Side-chain swaps in a minibinder against an AraC-type domain

The site on this AraC-type arabinose-binding/dimerisation domain from Pseudomonadota poses a problem of mixed chemistry: nonpolar side chains lie among charged ones, and a binder must cover the former without stranding the latter away from water. The 71-residue starting design met this surface with its first and third helices. All structures and binding effects were computed, not measured, and may be mistaken.

Target sequence: MMDRILVLNEKFACTMGLAVFIGVPGATHDHAHWTHQIAIDMDGHDVECFCDGQWIRSIGVFVPAGHPHRVDSGRQINLFFDASVDWIDEVFGGALDTSCGRVLDRDTLQGIQSCFYEGIDIETGMSVFAEAFELKRQNMVNPNIERRWEEVLRKVQAIQKDQGDKTDPEYSKLGALFMTSIDPH

Starting design: MSEIDKAFEEIFEILDKLEEAKKKGELTKEKLLKYYEELEKIGKRPNMSKKFRGGVEMLMSIFLFIMASLN

Structure prediction before any mutation:
Amino acid sequence: MMDRILVLNEKFACTMGLAVFIGVPGATHDHAHWTHQIAIDMDGHDVECFCDGQWIRSIGVFVPAGHPHRVDSGRQINLFFDASVDWIDEVFGGALDTSCGRVLDRDTLQGIQSCFYEGIDIETGMSVFAEAFELKRQNMVNPNIERRWEEVLRKVQAIQKDQGDKTDPEYSKLGALFMTSIDPH
Amino acid sequence: MSEIDKAFEEIFEILDKLEEAKKKGELTKEKLLKYYEELEKIGKRPNMSKKFRGGVEMLMSIFLFIMASLN
């Protein structure tokens, strides 16, 4: 169960191990990031993912952390997982080979779609997702370090509070910037 | 003091300065961008764990969101 969820707007929320974006990402281009990514199309089209020199086309795709890739734009559910935690193993039952991009299995795809959809309160969606996939806080993390990250999020939330209600195209571009600003380097 | 301890102290100092700026009505995109760049340097230090770097990158992404939210 996640301890703290920071809601950035109605389409974008995160915690220290998971970020969720629901909508149309902006421009996409080749990049790599330190998070694992799941992208699921919301309109029944294939997500077209170019990863490690190969195309993967499916309604739902997985992209491993640190692998160069791009994912075509479209109305999507995008999940980003901290690669240092075992949540992706819990979502896939421990059988996922994270060496390359992959098509999501049907049960995982449908499970995620039941938690995130148009009109969902995104904080509720994240909580239902964590419960449905039995996600748990990582053990073996230094409690002092974890407490300090929780305090960081609290301070950031206080800074962000009352900064405005944005629903224009700039938030779609911000979603894309968020996904492309994570650099593995 | 460990390298991670030093990094957290720098992060908290950044957040304290931003909170102070907000209280004075002086929170700007320019200040957020300045500290975004400092966070980037902190996250790129050698000998930092992947978990720490991921946390810094998440924080940087939140800074981008806050910058886009300012008038």

Each round modified the best design so far, and swaps were carried forward only where stated. Residues belong to the binder unless assigned to the target.

Round 1. F12→E + L18→F + S61→E. In helix 1, F12 lay against target R148, E151, V152 and K155, and L18 against target I159; S61 in helix 3 grazed target F178 and I182. The swaps were expected to weaken binding. No reliable pose emerged, but trading a packed ring for a carboxylate near target E151 may have been costly.

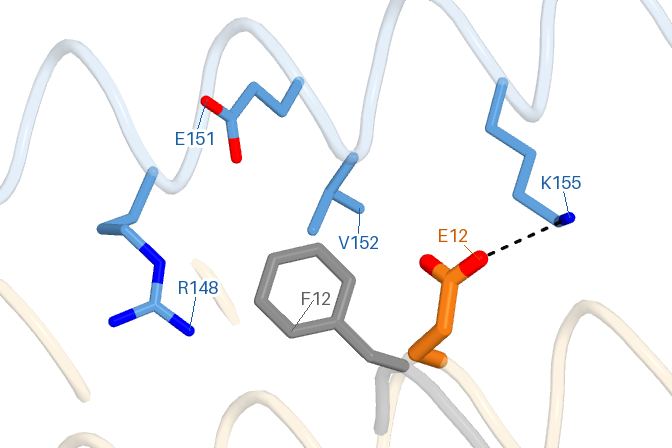
F12→E beside target R148, E151, V152 and K155, with the old side chain gray, the new one orange and target residues blue. Throughout, dashed lines are the polar contacts of just the one model drawn; some don't hold up in repeat predictions, and the text doesn't count them.

Round 2. L15→V + V56→A + F65→L. L15 touched target V152, K155, V156 and I159; in helix 3, V56 met target W149, and F65 target L8, N9 and Q160. Afterwards, the modelled binder held on more loosely than the best design so far. Its placement was uncertain, though shrinking three nonpolar side chains plausibly left gaps.

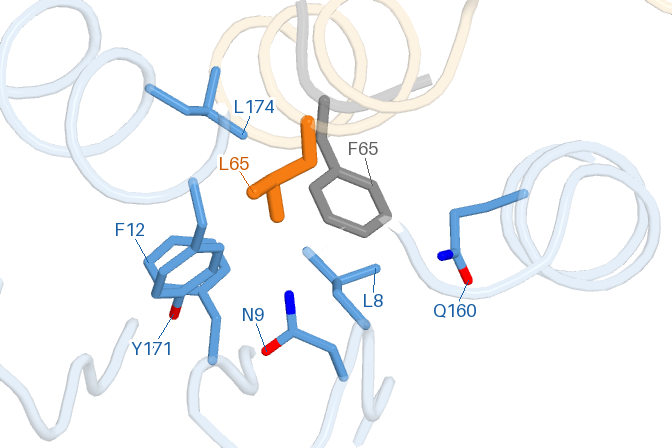
F65→L near target L8, N9 and Q160.

Round 3. K44→L + I62→L. K44 in helix 2 had no steady partner, while I62 rested on target L6, C14 and V156. The variant kept its predicted affinity. L44 reached target I182 and L62 added target L8, but L15 lost target V156, suggesting an even exchange of nonpolar contact.

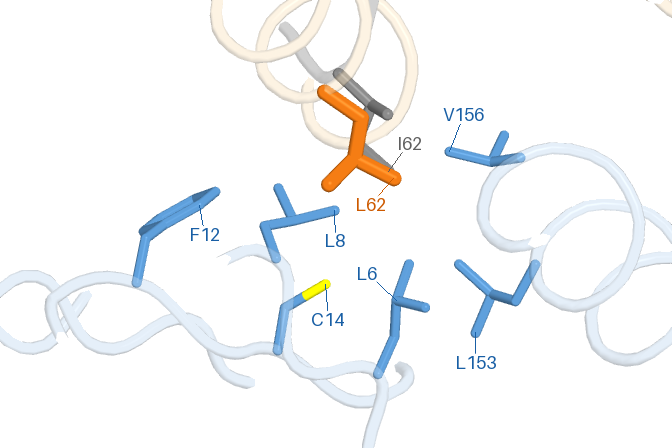
I62→L among target L6, L8, C14 and V156.

Round 4. F8→M + K44→M + L59→F. F8 in helix 1 nestled among target I145, R148, W149 and V152; L59 also met target V152, and K44 was free. This form was predicted to grip far less tightly. It could not be placed confidently; losing one ring and crowding in another nearby were both possible causes.

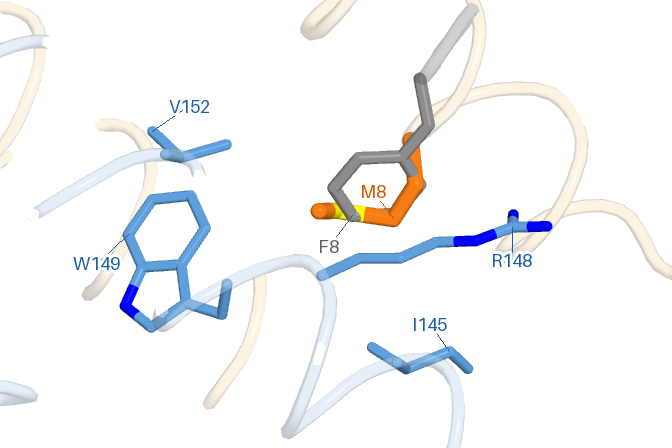
F8→M among target I145, R148, W149 and V152.

Round 5. E57→L + M58→E. In helix 3, E57 touched and hydrogen-bonded to target W34, and M58 contacted target M16. Our model estimated that the swaps left binding about the same. The pose shifted, bringing L57 to target G17, T35 and D82, and E58 to target C14 and T15. New contacts from Y36 and K44 may have offset the losses.

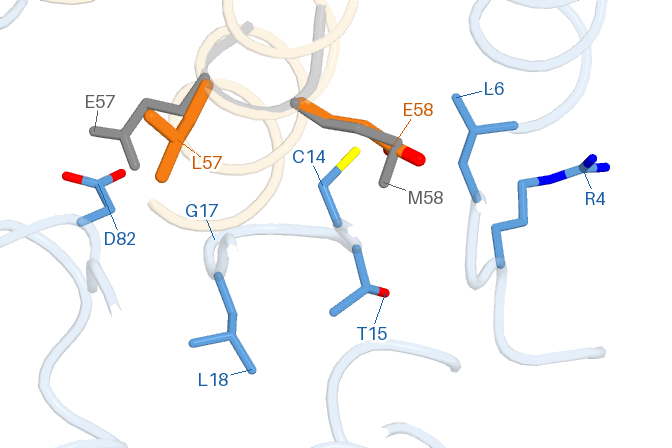
E57→L + M58→E near target C14, T15, G17 and D82, with the old binder laid onto the new pose.

Round 6. M58→S + L64→F + I66→A. M58 met target M16, I66 met target Q160, and L64 made no lasting contact. In this variant, the computed hold was weaker. No dependable pose was available, although shorter side chains at 58 and 66 probably buried less surface.

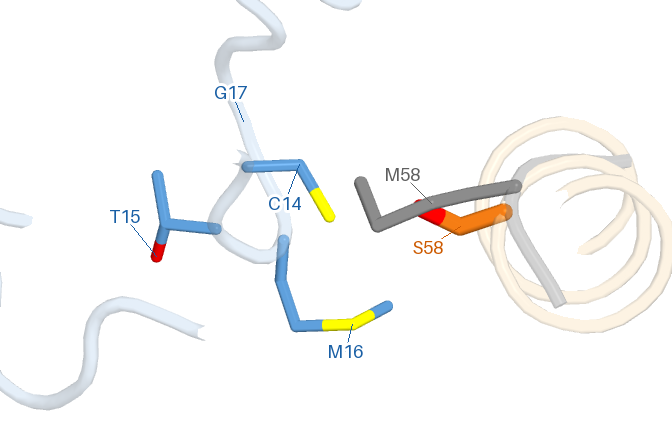
M58→S near target C14, T15, M16 and G17, with the variant laid onto the earlier pose.

Round 7. K51→R + F52→I. In helix 3, K51 formed a salt bridge with target D82 and touched target V141; F52 leaned on target W149. The pair was expected to improve binding greatly and was carried forward. R51 bridged target D82 and E146, hydrogen-bonded to the backbone of target M16 and touched target V85, whereas I52 only brushed target I145 and W149. Arginine's broad guanidinium group probably suited this cluster of acceptors.

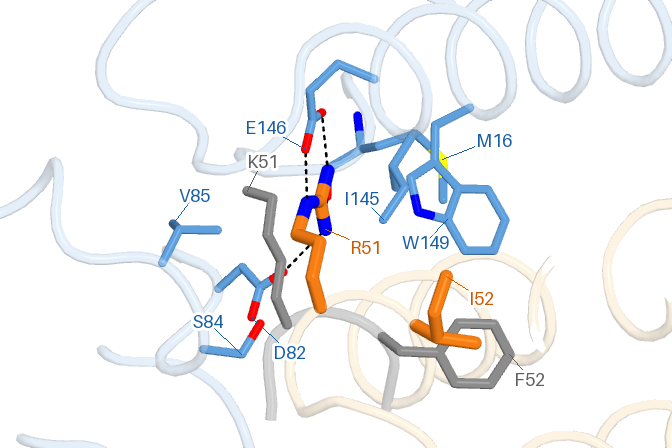
K51→R + F52→I near target M16, D82, E146 and W149.

Round 8. F8→Q. This swap replaced the ring lying among target I145, R148, W149 and V152. Afterwards, the binder was predicted to hold on far more loosely than the best design so far. No trustworthy pose resulted; a polar amide presumably could not substitute for a ring in this largely hydrophobic patch.

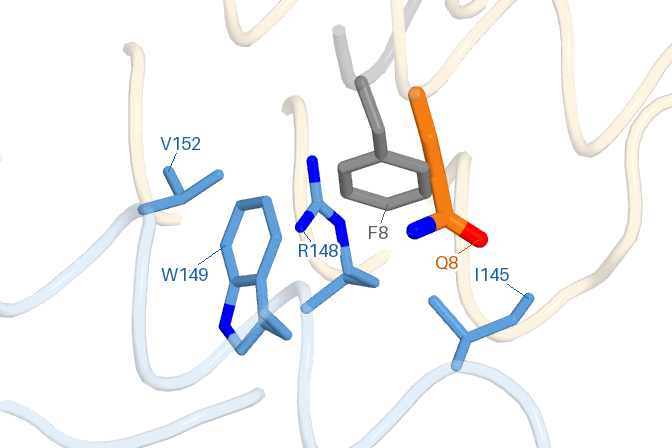
F8→Q among target I145, R148, W149 and V152.

Round 9. L15→I + F65→K. L15 spanned target V152, K155, V156 and I159, while F65 now touched target L8, N9, F12, Y171 and L174. The variant lost much of its predicted affinity. I15 retained only target K155, K65 found no stable partner, and D16 lost its salt bridge to target K155. Both nonpolar patches appeared less well covered.

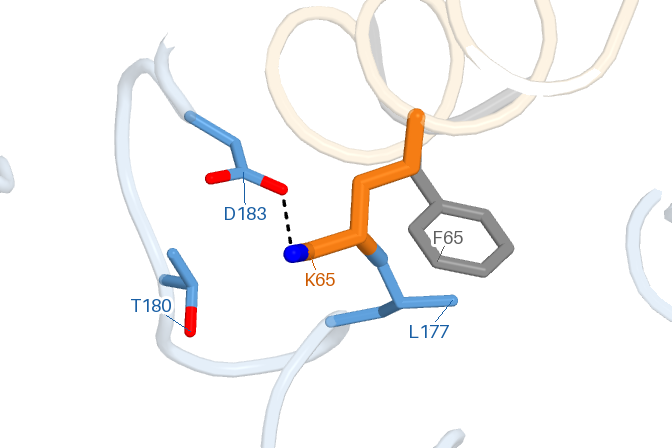
F65→K with target L177, T180 and D183, the old binder laid onto the new pose.

Round 10. I52→F. The original ring replaced an isoleucine that skimmed target I145 and W149. This form gripped more tightly in the model and was kept. F52 again lay against target W149, probably through better aromatic packing, although R51 now sat near the like charge of target R137. With K51→R the only remaining change, the predicted gain over the start belonged to arginine.

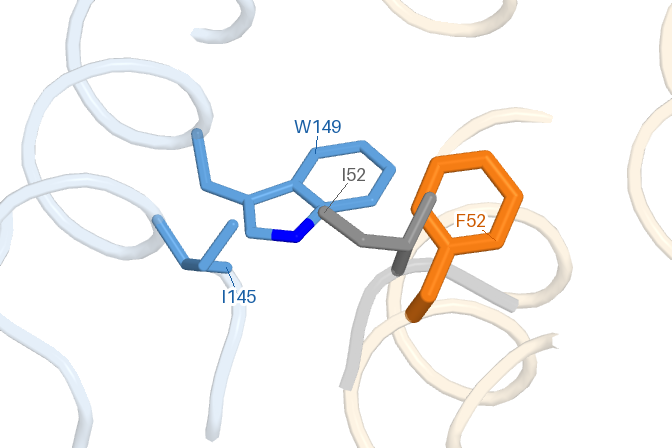
I52→F beside target I145 and W149.

Round 11. S69→M. S69, late in helix 3, touched target Q163. Our model estimated that the swap diminished binding. M69 met the same residue, while M58 lost contact with target F178. That loss may have mattered, but the local contacts offered no explanation.

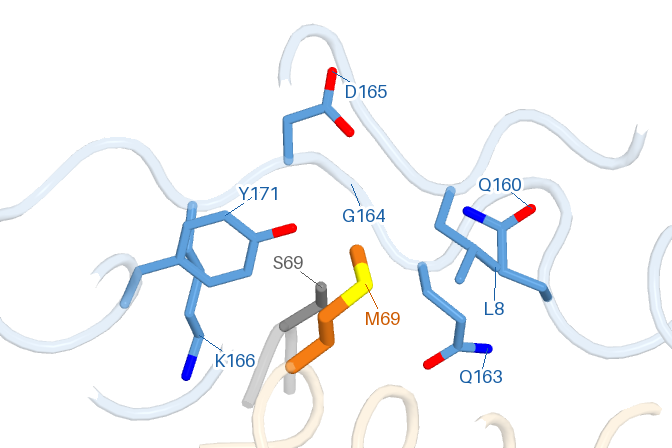
S69→M near target Q160, Q163 and Y171.

Round 12. F65→K + N71→S. F65 contacted target L8, N9, Y171 and L174; the terminal N71 had no regular partner. In this variant, the predicted hold was far weaker. K65 kept only target L8 and Y171, and S71 stayed free. As in round 9, a charge seemed ill suited to this mostly nonpolar patch, though lysine was never tested alone.

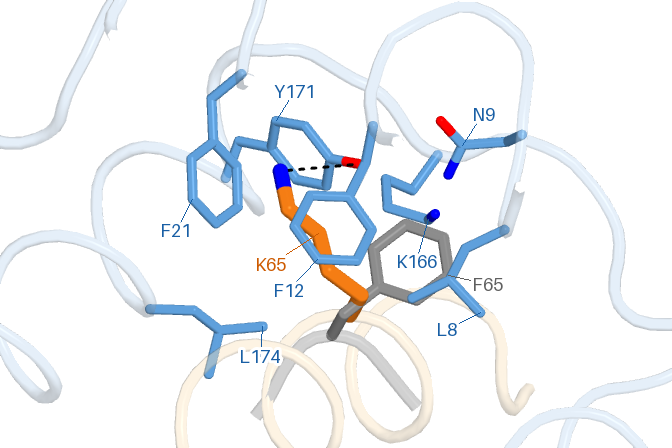
F65→K near target L8, N9, Y171 and L174.

Round 13. F65→V. The same ring, against target L8, N9, Y171 and L174, was the only residue changed. The swap was expected to weaken binding greatly. V65 touched target L8, F12 and L174 but not target N9 or Y171, suggesting that valine was too small to fill the space.

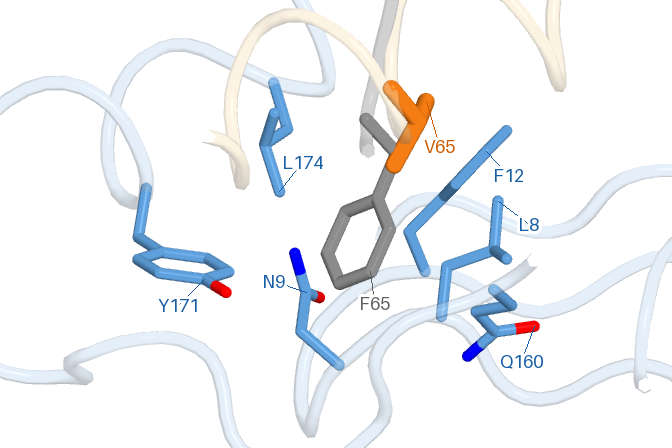
F65→V near target L8, F12, Y171 and L174.

Round 14. G54→N + F65→I + S69→M. G54 scarcely reached target W34, F65 covered target L8, N9, Y171 and L174, and S69 met target Q163. After the swaps, the modelled binder held on more tightly than the best design so far, and all were kept. N54 lay against target W34 and hydrogen-bonded to target D82; I65 contacted target L8, F12, L174 and F178; M69 reached target L174. S61 also gained a hydrogen bond to target S181. No swap could be credited separately, and since S69→M alone had been unfavorable, its effect may have depended on its neighbours.

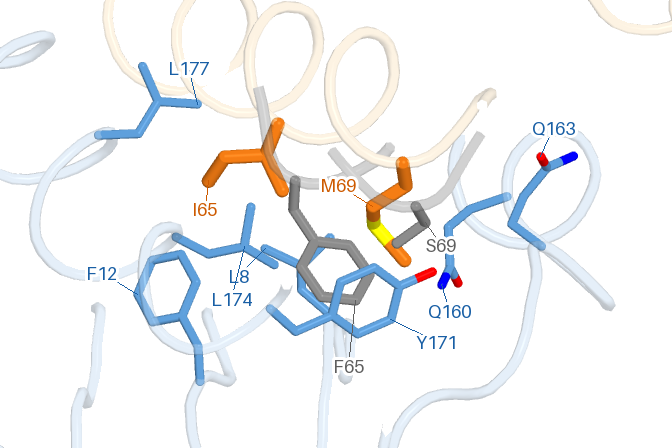
F65→I + S69→M near target L8, F12, Q163 and L174.

Round 15. L15→I + S61→Q + L70→F. L15 lay across target V152, K155, V156 and I159; S61 touched target F178 and hydrogen-bonded to target S181; L70 grazed target Q163. The variant lost predicted affinity. F70 settled against target Q163, but Q61 lacked the hydrogen bond and I15 again kept only target K155. Isoleucine's branch near the backbone may have fitted this spot poorly.

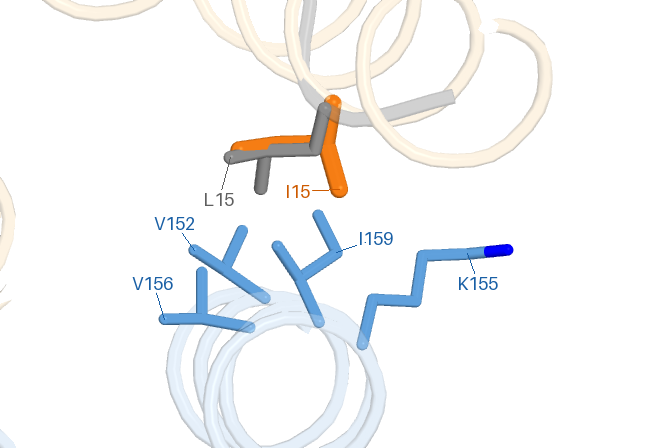
L15→I beside target V152, K155, V156 and I159.

Round 16. L70→V. L70, at the end of helix 3, made only glancing contact with target Q163. This form was computed to grip about as tightly. V70 was equally peripheral, which probably explained the tolerance, and M69 added target L8.

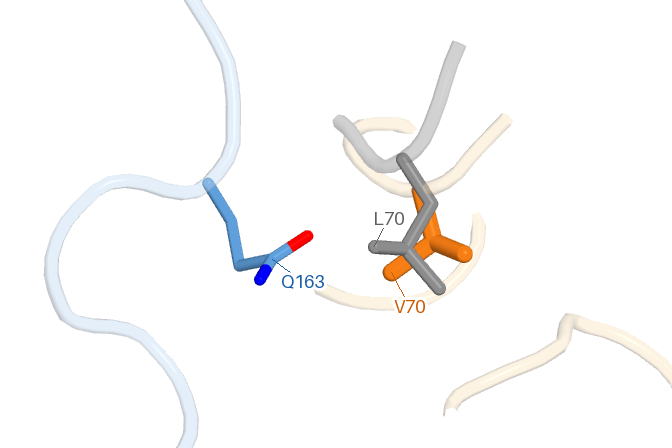
L70→V beside target Q163.

Round 17. D5→G + L70→T. D5 in helix 1 formed a salt bridge with target R148, and L70 brushed target Q163. Our model estimated that the pair did not appreciably change binding. The bridge disappeared, as did I4's contact with target I145, while T70 hydrogen-bonded to target Q163. These edge contacts either balanced or, perhaps, mattered little.

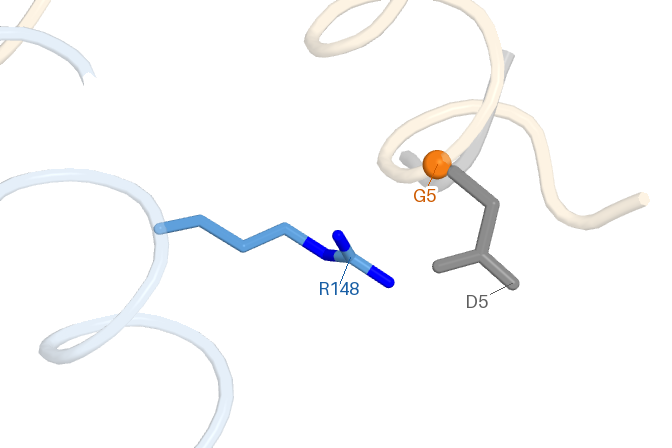
D5→G beside target R148.

Round 18. F12→Y. The binder's F12 rested on target R148, E151, V152 and K155. In this variant, the predicted hold was essentially unchanged. Y12 kept that packing and hydrogen-bonded to the side chain and backbone of target R148, with which E9 gained a salt bridge. The new bonds may only have repaid the cost of displacing water.

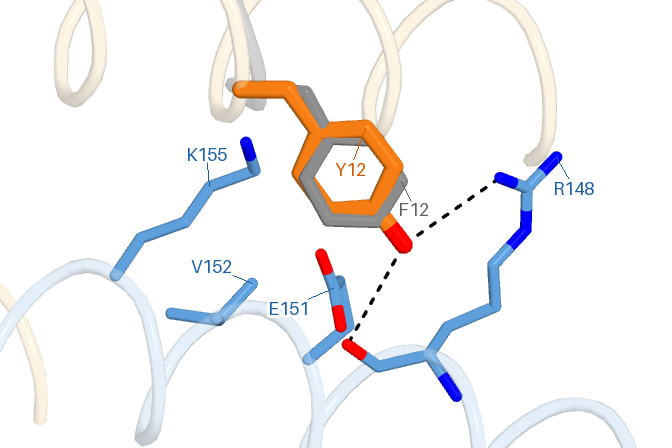
F12→Y beside target R148, E151, V152 and K155.

The best design overall came from round 14 and carried K51→R + G54→N + F65→I + S69→M. Its interface was modelled with confidence, and its predicted binding was far better than that of the start.

Final design: MSEIDKAFEEIFEILDKLEEAKKKGELTKEKLLKYYEELEKIGKRPNMSKRFRNGVEMLMSIFLIIMAMLN

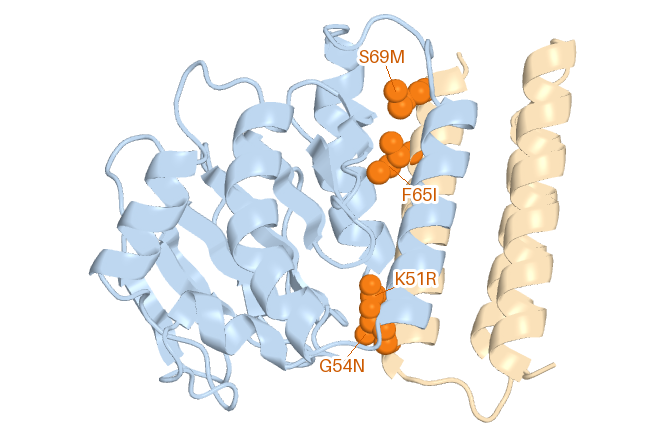
The final complex, with the target pale blue, the binder pale orange and side chains that differ from the start as orange spheres.

The predictions favored a nonpolar face on helix 1 against the target helix running from I145 to I159. Phenylalanine at 8 had the clearest support; combined swaps also pointed to leucine at 15, and either phenylalanine or tyrosine served at 12. On helix 3, they favored arginine at 51 between target D82 and E146, and phenylalanine at 52 against target W149. Position 65 was best served by a sizeable hydrophobic side chain: phenylalanine, or isoleucine accompanied by N54 and M69. Positions 5, 44, 57, 58, 62 and 70 tolerated some swaps. The predictions argued against glutamine at 8, valine at 65 and methionine at 69 as lone swaps and, less directly, against lysine at 65 and isoleucine or valine at 15.